Side-chain chemistry of a nanobody designed against a Paragonimus fatty-acid binding protein

A site that mixes greasy side chains with charged ones poses a double problem: a binder must cover the nonpolar surface while supplying partners for the polar groups it takes away from water. The cytosolic fatty-acid binding proteins domain-containing protein of Paragonimus presents such a site, with leucines, arginines and aspartates spread over helices, strands and loops. The binder here is a nanobody (VHH). All structures and effects on binding described below are computed, and none is measured.

Target sequence: MSKFVGKWSLVKSENYEKLLERLGTARTARRLSAATNQDITIAMPEPDRMSIISECSLGRLERTFTLGEEFEYEDTDGVRVLALIKLEEPHKLVETQHRANTDLLIIRELRKDRMIMTVDYGEVRCVREYERQ

Starting nanobody: QVKLQQSGGGLVQPGGSLRLSCAASESIFRNSRMGWYRQAPGNQRELVATITSGGSTKYADSVKGRFTISRDNAKNTVYLQMNNLEPGDTAVYYCNLEKGVFEDFTLTYWGQGTQVTVSS

The predicted pose of the binder on its target:
Amino acid sequence: MSKFVGKWSLVKSENYEKLLERLGTARTARRLSAATNQDITIAMPEPDRMSIISECSLGRLERTFTLGEEFEYEDTDGVRVLALIKLEEPHKLVETQHRANTDLLIIRELRKDRMIMTVDYGEVRCVREYERQ
Amino acid sequence: QVKLQQSGGGLVQPGGSLRLSCAASESIFRNSRMGWYRQAPGNQRELVATITSGGSTKYADSVKGRFTISRDNAKNTVYLQMNNLEPGDTAVYYCNLEKGVFEDFTLTYWGQGTQVTVSS
Repeated sequence: MSKFVGKWSLVKSENYEKLLERLGTARTARRLSAATNQDITIAMPEPDRMSIISECSLGRLERTFTLGEEFEYEDTDGVRVLALIKLEEPHKLVETQHRANTDLLIIRELRKDRMIMTVDYGEVRCVREYERQ
Repeated sequence: QVKLQQSGGGLVQPGGSLRLSCAASESIFRNSRMGWYRQAPGNQRELVATITSGGSTKYADSVKGRFTISRDNAKNTVYLQMNNLEPGDTAVYYCNLEKGVFEDFTLTYWGQGTQVTVSS
């Protein structure tokens, strides 16, 4: 249904370690993350529900949410996060995370056979590119 | 390489108390969610309590009011104070460390387990 649905492999990553540092991620975890690949599976189990599964050799994370509806969670640091994920256009998925002092913006855009993920947090911009499997 | 060293536990009579400890080998502990799980023979491992790095706690319904999770970040150690123990609390207790890395993955580590036996 959505053109985002499918399996995606990371092929390019810029400033990811800087993003993790800005988020306060411990050095050990940052170094491990820099050495790994990432696969993303996007699915829509219901017309308005999306799941995003991220996997690498170190672990897995799954998020399932309703498009256009805010949802709240608490990260492992105890920081409350209020997230909103919308399909603003058929090829543009926009995620806003409201954190205590600084918002985080994730824009996923489809360009041909690529998904370009841009993450803005404070002064840091991280860009990760994925190709469809 | 995070190691979780558990201590405490043992045999206790119903109504008794025990305190479990779990020390982490790395300062990553300070930015991690810590937890205690338990597993009785033939059962699935179940959540007992969690505590975030910021101190927010969550408890299984079966232990609320009797168990208290706490942490000492200077010692990289999490504790489980278990009061008014019941035979149903008999299990192997496991310490757990989880650290989320952005929306990418969760690092997960487990301690080796500590037996708690509540005999009637």

Residues are numbered sequentially along each chain, without an antibody numbering scheme. In the starting model, the nanobody's third complementarity-determining region (CDR3) makes most of the contacts, while CDR1 and CDR2 meet the target loop around Thr76 and Asp77. Each variant is built on the best design so far, called the template, and compared with it.

Introduced into the starting binder, arginine 33 to valine gives a lower predicted affinity. Arg33, in CDR1, lies against target Thr76, which a short valine may fail to reach. The variant cannot be placed reliably on the target, so this explanation is tentative, and the mutation is dropped.

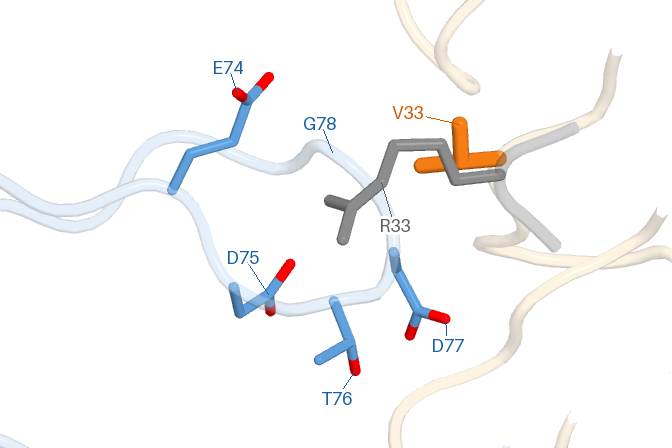
Arginine 33 to valine near target Asp75, Thr76 and Asp77, with the old side chain in gray, the new one in orange and target residues in blue. These views use one predicted model apiece and draw its polar contacts as dashes; the text goes by what most predictions agree on, which may be fewer bonds.

The binder with aspartate 104 to threonine is predicted to underperform the template. In CDR3, Asp104 hydrogen-bonds to target Tyr16, Gln38 and Ser54 and forms a salt bridge with target Arg128. The variant's binding mode is uncertain, but a neutral hydroxyl is unlikely to satisfy all the partners of a carboxylate. Aspartate stays.

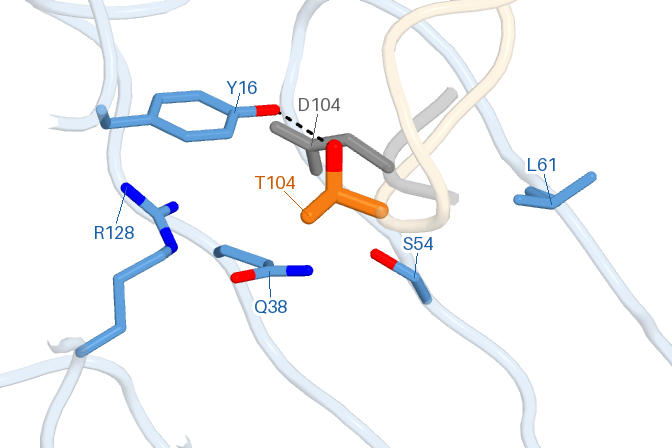
Aspartate 104 to threonine, with target Tyr16, Gln38, Ser54 and Arg128.

Glutamate 98 to phenylalanine is computed to be a probable impairment. This CDR3 glutamate only grazes target Thr76, and no dependable complex emerges for the variant, so the contacts leave the loss unexplained. The template is unchanged.

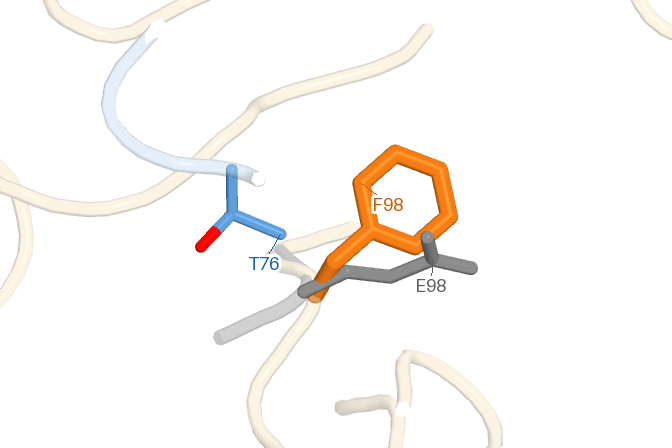
Glutamate 98 to phenylalanine near target Thr76, with the variant laid onto the earlier design's pose.

When lysine 99 to leucine and leucine 107 to tyrosine enter the template, predicted binding declines. Both lie in CDR3, where Lys99 pairs with target Asp77 and Leu107 rests on the target's helical Ala29 and Leu32. The lost charge or the bulkier ring could be responsible, but the variant has no well-defined placement, and neither mutation is kept.

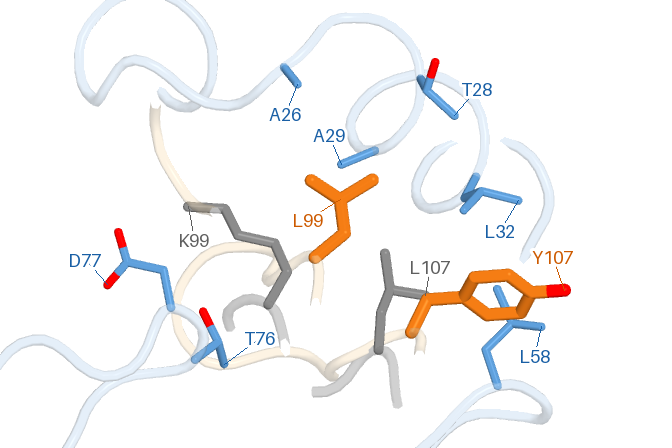
Lysine 99 to leucine and leucine 107 to tyrosine, with target Ala29, Leu32 and Asp77.

Introduced together, phenylalanine 102 to isoleucine and phenylalanine 105 to isoleucine severely compromise the modelled affinity. In the template's CDR3, Phe102 sits among target Leu19, Leu23, Leu104, Ile106 and Val119, while Phe105 covers target Ser33, Cys56 and Leu58 through Arg60. Isoleucine is also hydrophobic, which suggests that size or shape matters at one or both positions, although the variant's geometry is unresolved. Both rings are retained.

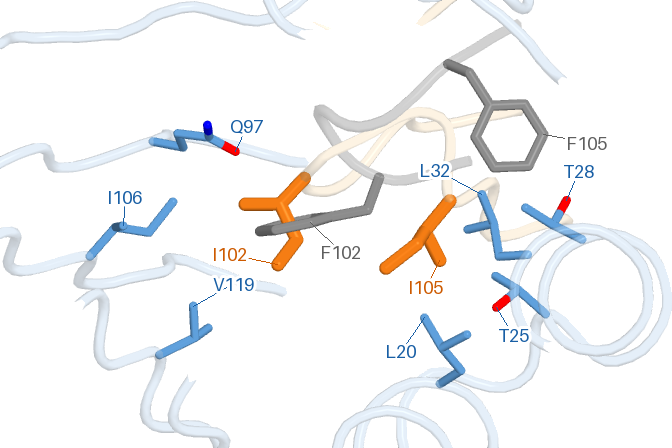
Phenylalanines 102 and 105 to isoleucine, with target Leu20, Leu32, Ile106 and Val119.

The binder with lysine 99 to glutamate and threonine 106 to valine is predicted to outbind the template. Position 99 trades its salt bridge with target Asp77 for a hydrogen bond to the backbone of target Ala26. Also in CDR3, Thr106 only skims target Leu58 through Leu61, whereas valine settles against target Thr76. Binder Glu26 gains a hydrogen bond to target Thr28 as well, suggesting that the loops seat differently. This comparison cannot divide the credit, and both mutations enter the template.

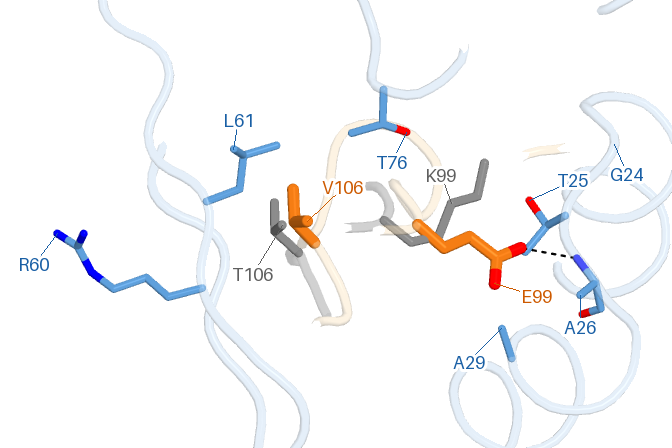
Lysine 99 to glutamate and threonine 106 to valine, with target Ala26, Arg60, Leu61 and Thr76.

Serine 27 to phenylalanine with serine 53 to glutamate is, by prediction, probably neutral. In CDR1, Ser27 brushes target Ala26, and the ring finds no lasting partner. In CDR2, Glu53 turns a marginal contact with target Asp77 into a backbone hydrogen bond but brings like charges together. A hydrogen bond to target Thr76 is gained by binder Arg33 and lost by binder Gly100. These effects may cancel, and the template stands.

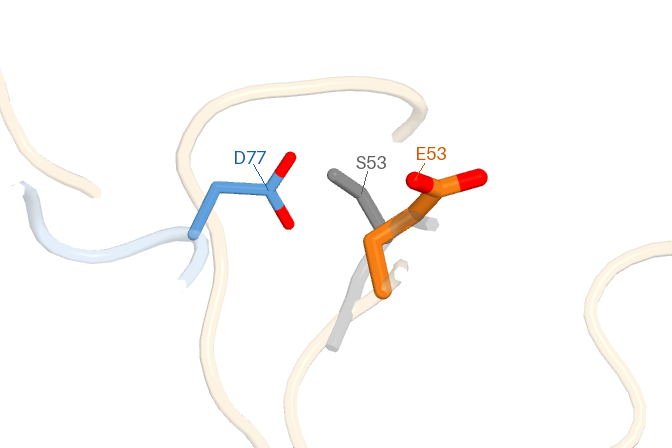
Serine 53 to glutamate beside target Asp77.

When aspartate 104 to glutamate is introduced, computed binding weakens. The longer side chain keeps the hydrogen bond to target Tyr16 and makes a salt bridge with target Arg128, but loses the hydrogen bond to target Gln38. Since the charge is unchanged, the exact position of the carboxylate appears to matter, and Asp104 remains.

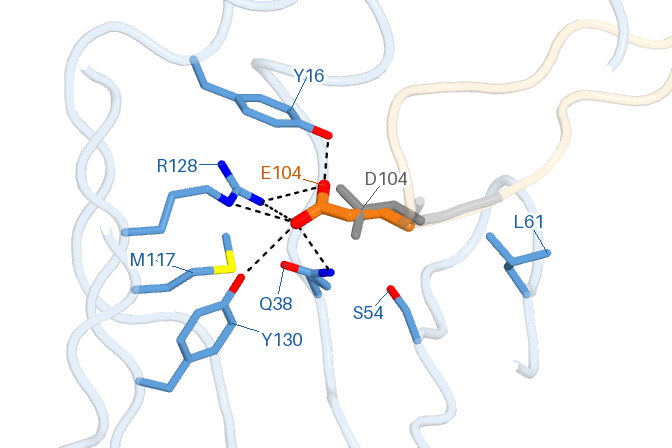
Aspartate 104 to glutamate among target Tyr16, Gln38, Ser54 and Arg128.

Placed in the binder, phenylalanine 102 to tyrosine and aspartate 104 to tyrosine give a far lower predicted affinity. The first adds a hydroxyl to a ring surrounded by aliphatic target residues, and the second puts a large ring where a small acid bonds to target Tyr16 and Gln38. Either could be costly, but no trustworthy model of the complex is obtained. Both are discarded.

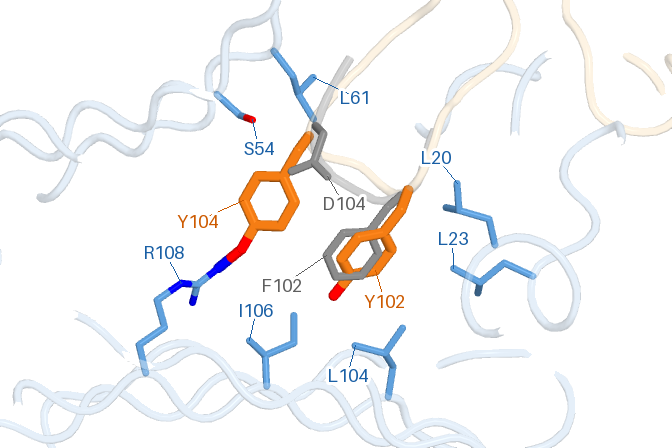
Phenylalanine 102 and aspartate 104 to tyrosine, with target Leu23, Ser54, Leu104 and Ile106.

The binder with phenylalanine 105 to tyrosine outbinds the template in the prediction. The ring still lies on target Cys56, Leu58 and Gly59, and the residue now hydrogen-bonds to target Ser33. Adding a polar partner while preserving the packing plausibly explains the gain, even though binder Glu26 loses its bond to target Thr28. Tyr105 is carried forward.

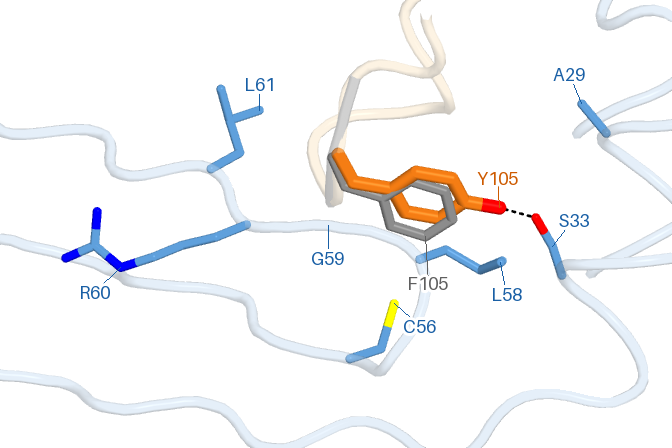
Phenylalanine 105 to tyrosine, with target Ser33, Cys56, Leu58 and Gly59.

For isoleucine 28 to methionine with valine 106 to glutamate, the expected result is a large impairment. In CDR1, Ile28 leans on target Thr28, a contact that methionine fails to hold. Glu106 still meets target Thr76 but adds charge to an already acidic CDR3, and binder Glu103 now lies close to target Glu95. Lost packing and repulsion may both contribute, and the pair is set aside.

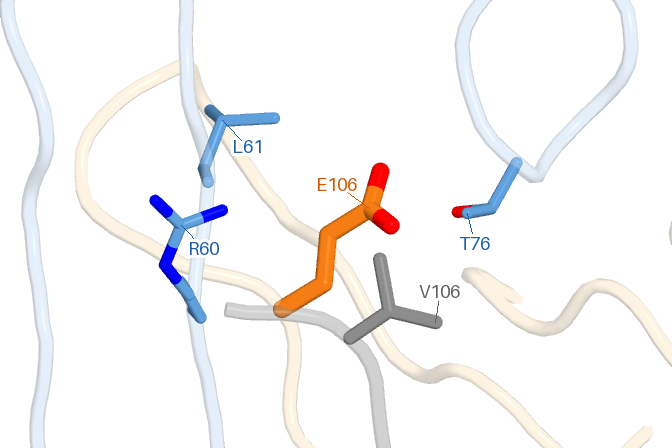
Valine 106 to glutamate, with target Arg60, Leu61 and Thr76.

When phenylalanine 29 to glycine is made in the template, predicted binding improves. Neither residue has much contact with the target loop around Ala26, and the gains appear elsewhere in CDR1. Binder Arg30 forms a backbone-to-backbone hydrogen bond with target Gly24, and binder Glu26 regains target Thr28. A small, flexible glycine may let CDR1 fit more closely, outweighing the packing lost by binder Glu99 on target Ala26 and binder Val106 on target Thr76. This variant becomes the template.

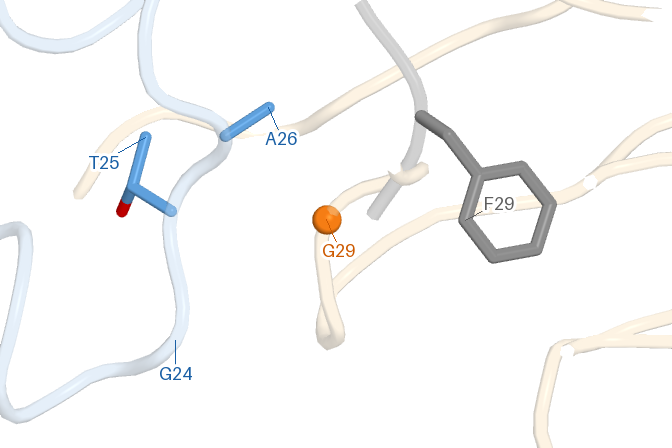
Phenylalanine 29 to glycine near target Gly24, Thr25 and Ala26, with the old binder laid onto the new pose.

Introduced alone, valine 106 to lysine conserves the modelled affinity. In this template either side chain makes only glancing contact with target Leu58 and Thr76, so there is apparently little to gain or lose. Valine is kept.

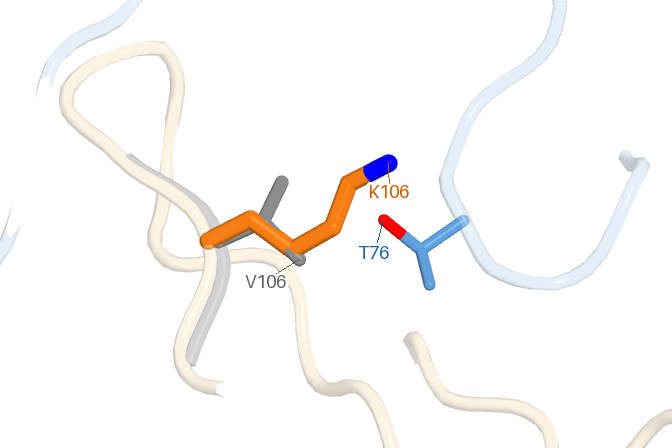
Valine 106 to lysine near target Thr76.

The current binder with arginine 33 to valine is predicted to match the template. Valine gives up arginine's packing against target Thr76 and its hydrogen bond to that residue's backbone. The same mutation is harmful in the starting design, so contacts acquired since may make the arginine dispensable. With no gain, Arg33 stays.

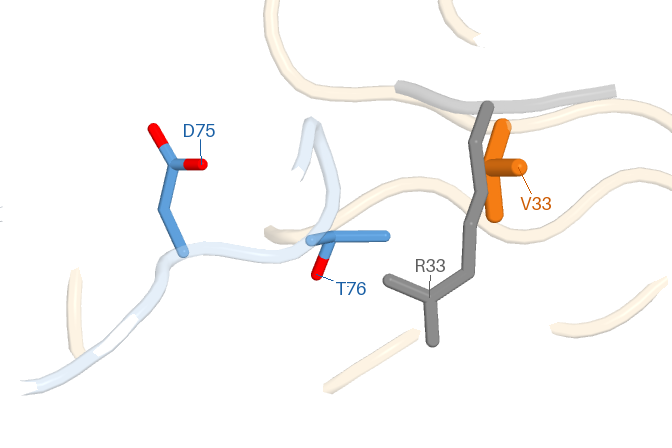
Arginine 33 to valine beside target Asp75 and Thr76.

Glutamate 99 to lysine is computed to be a severe impairment. This reversion removes the hydrogen bond to the backbone of target Ala26, and lysine does not recover its original salt bridge with target Asp77. Binder Arg30 pairs with that aspartate instead, while binder Asn31 gains backbone hydrogen bonds but loses its packing on target Asp75 and Thr76. The variant isolates the value of Glu99 in this template, where it may help position both CDR1 and CDR3, and the glutamate is retained.

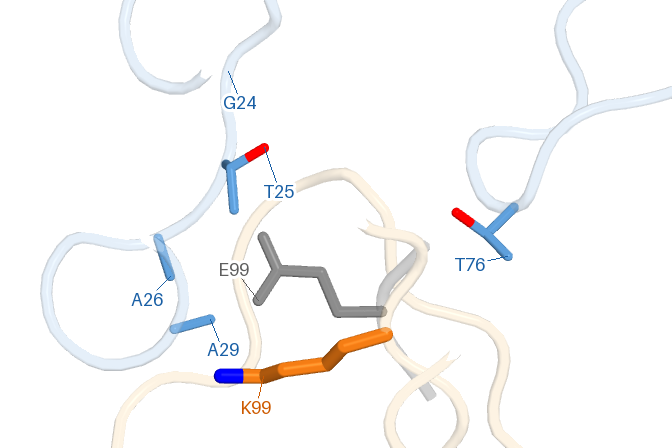
Glutamate 99 to lysine, with target Ala26, Ala29 and Thr76.

When glutamate 98 to glutamine and valine 106 to lysine are introduced, predicted binding holds steady. Before and after, both positions stay at the fringe of the interface near target Thr76, which probably explains why the shift in charge is tolerated. Neither mutation is adopted.

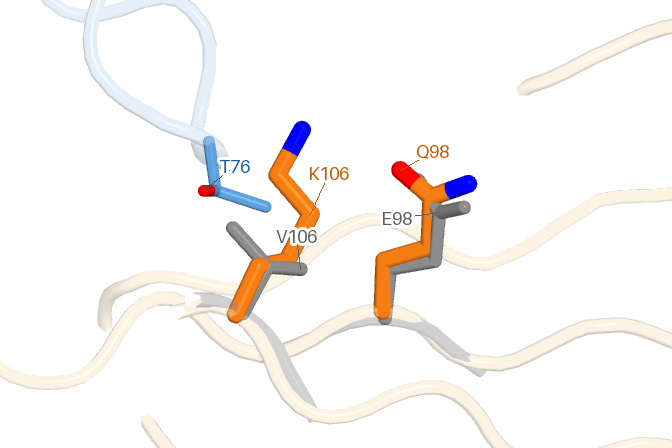
Glutamate 98 to glutamine and valine 106 to lysine near target Thr76.

Introduced into the binder, serine 53 to aspartate and phenylalanine 102 to tryptophan compromise the expected affinity. Asp53 loses serine's hydrogen bonds to target Asp77. Trp102 touches the same hydrophobic residues as phenylalanine, but binder Glu99, Gly100 and Glu103 lose hydrogen bonds to target Ala26, Thr76 and Gln97, respectively. The larger ring may displace CDR3, although the aspartate could also account for the decline. The template is unchanged.

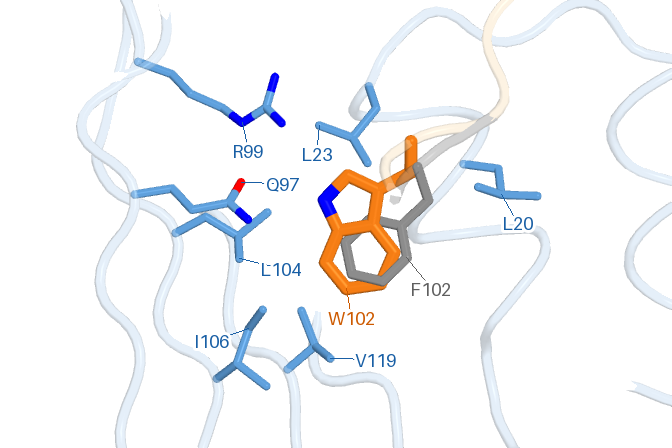
Phenylalanine 102 to tryptophan among target Leu23, Gln97, Leu104, Ile106 and Val119.

The binder with serine 53 to arginine and phenylalanine 102 to methionine matches the template in computed binding. Arg53 preserves the backbone hydrogen bond to target Asp77, and Met102 nestles against target Leu19, Leu20 and Leu104. Nearby contacts shift, with binder Glu103 losing its salt bridge to target Arg63. Flexible methionine may be an adequate substitute for the ring, or arginine may offset its cost. Neither is carried forward.

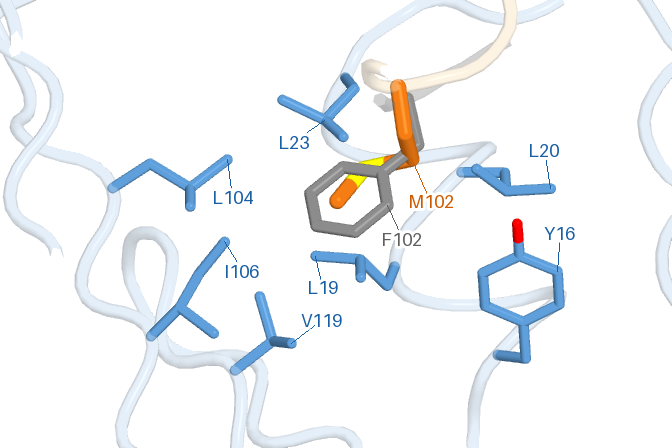
Phenylalanine 102 to methionine, with target Leu19, Leu20, Leu23 and Leu104.

The best design overall combines phenylalanine 29 to glycine, lysine 99 to glutamate, phenylalanine 105 to tyrosine and threonine 106 to valine. It is predicted to bind far better than the starting nanobody, and its interface is modelled with confidence.

Final sequence: QVKLQQSGGGLVQPGGSLRLSCAASESIGRNSRMGWYRQAPGNQRELVATITSGGSTKYADSVKGRFTISRDNAKNTVYLQMNNLEPGDTAVYYCNLEEGVFEDYVLTYWGQGTQVTVSS

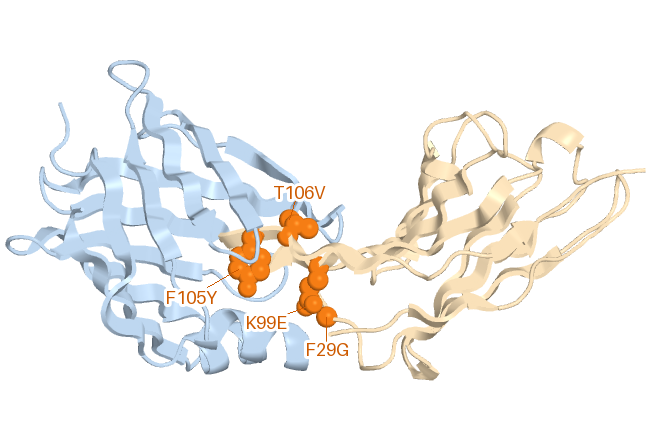
The whole final complex, with the target in pale blue, the binder in pale orange and the side chains that differ from the start as orange spheres.

The predictions favor an interface carried by binder positions 102 to 105. Phenylalanine at 102 suits the target's aliphatic cluster, with methionine a possible alternative. Glu103, never varied, pairs with target Arg63 and Arg99 in the final model. Position 104 prefers the short acid aspartate for target Tyr16, Gln38 and Ser54, and position 105 prefers tyrosine, which combines ring packing with a hydrogen bond to target Ser33. Around this core, the models favor glutamate at binder position 99 and glycine at 29, facing the target loop from Gly24 to Ala26, while they tolerate valine at 33, glutamine at 98 and lysine at 106 in the final background. They disfavor lysine at 99, threonine or glutamate at 104, and phenylalanine at 98. Isoleucine at 102 or 105, tyrosine or tryptophan at 102, and glutamate at 106 also warrant caution, though each is seen only alongside another mutation.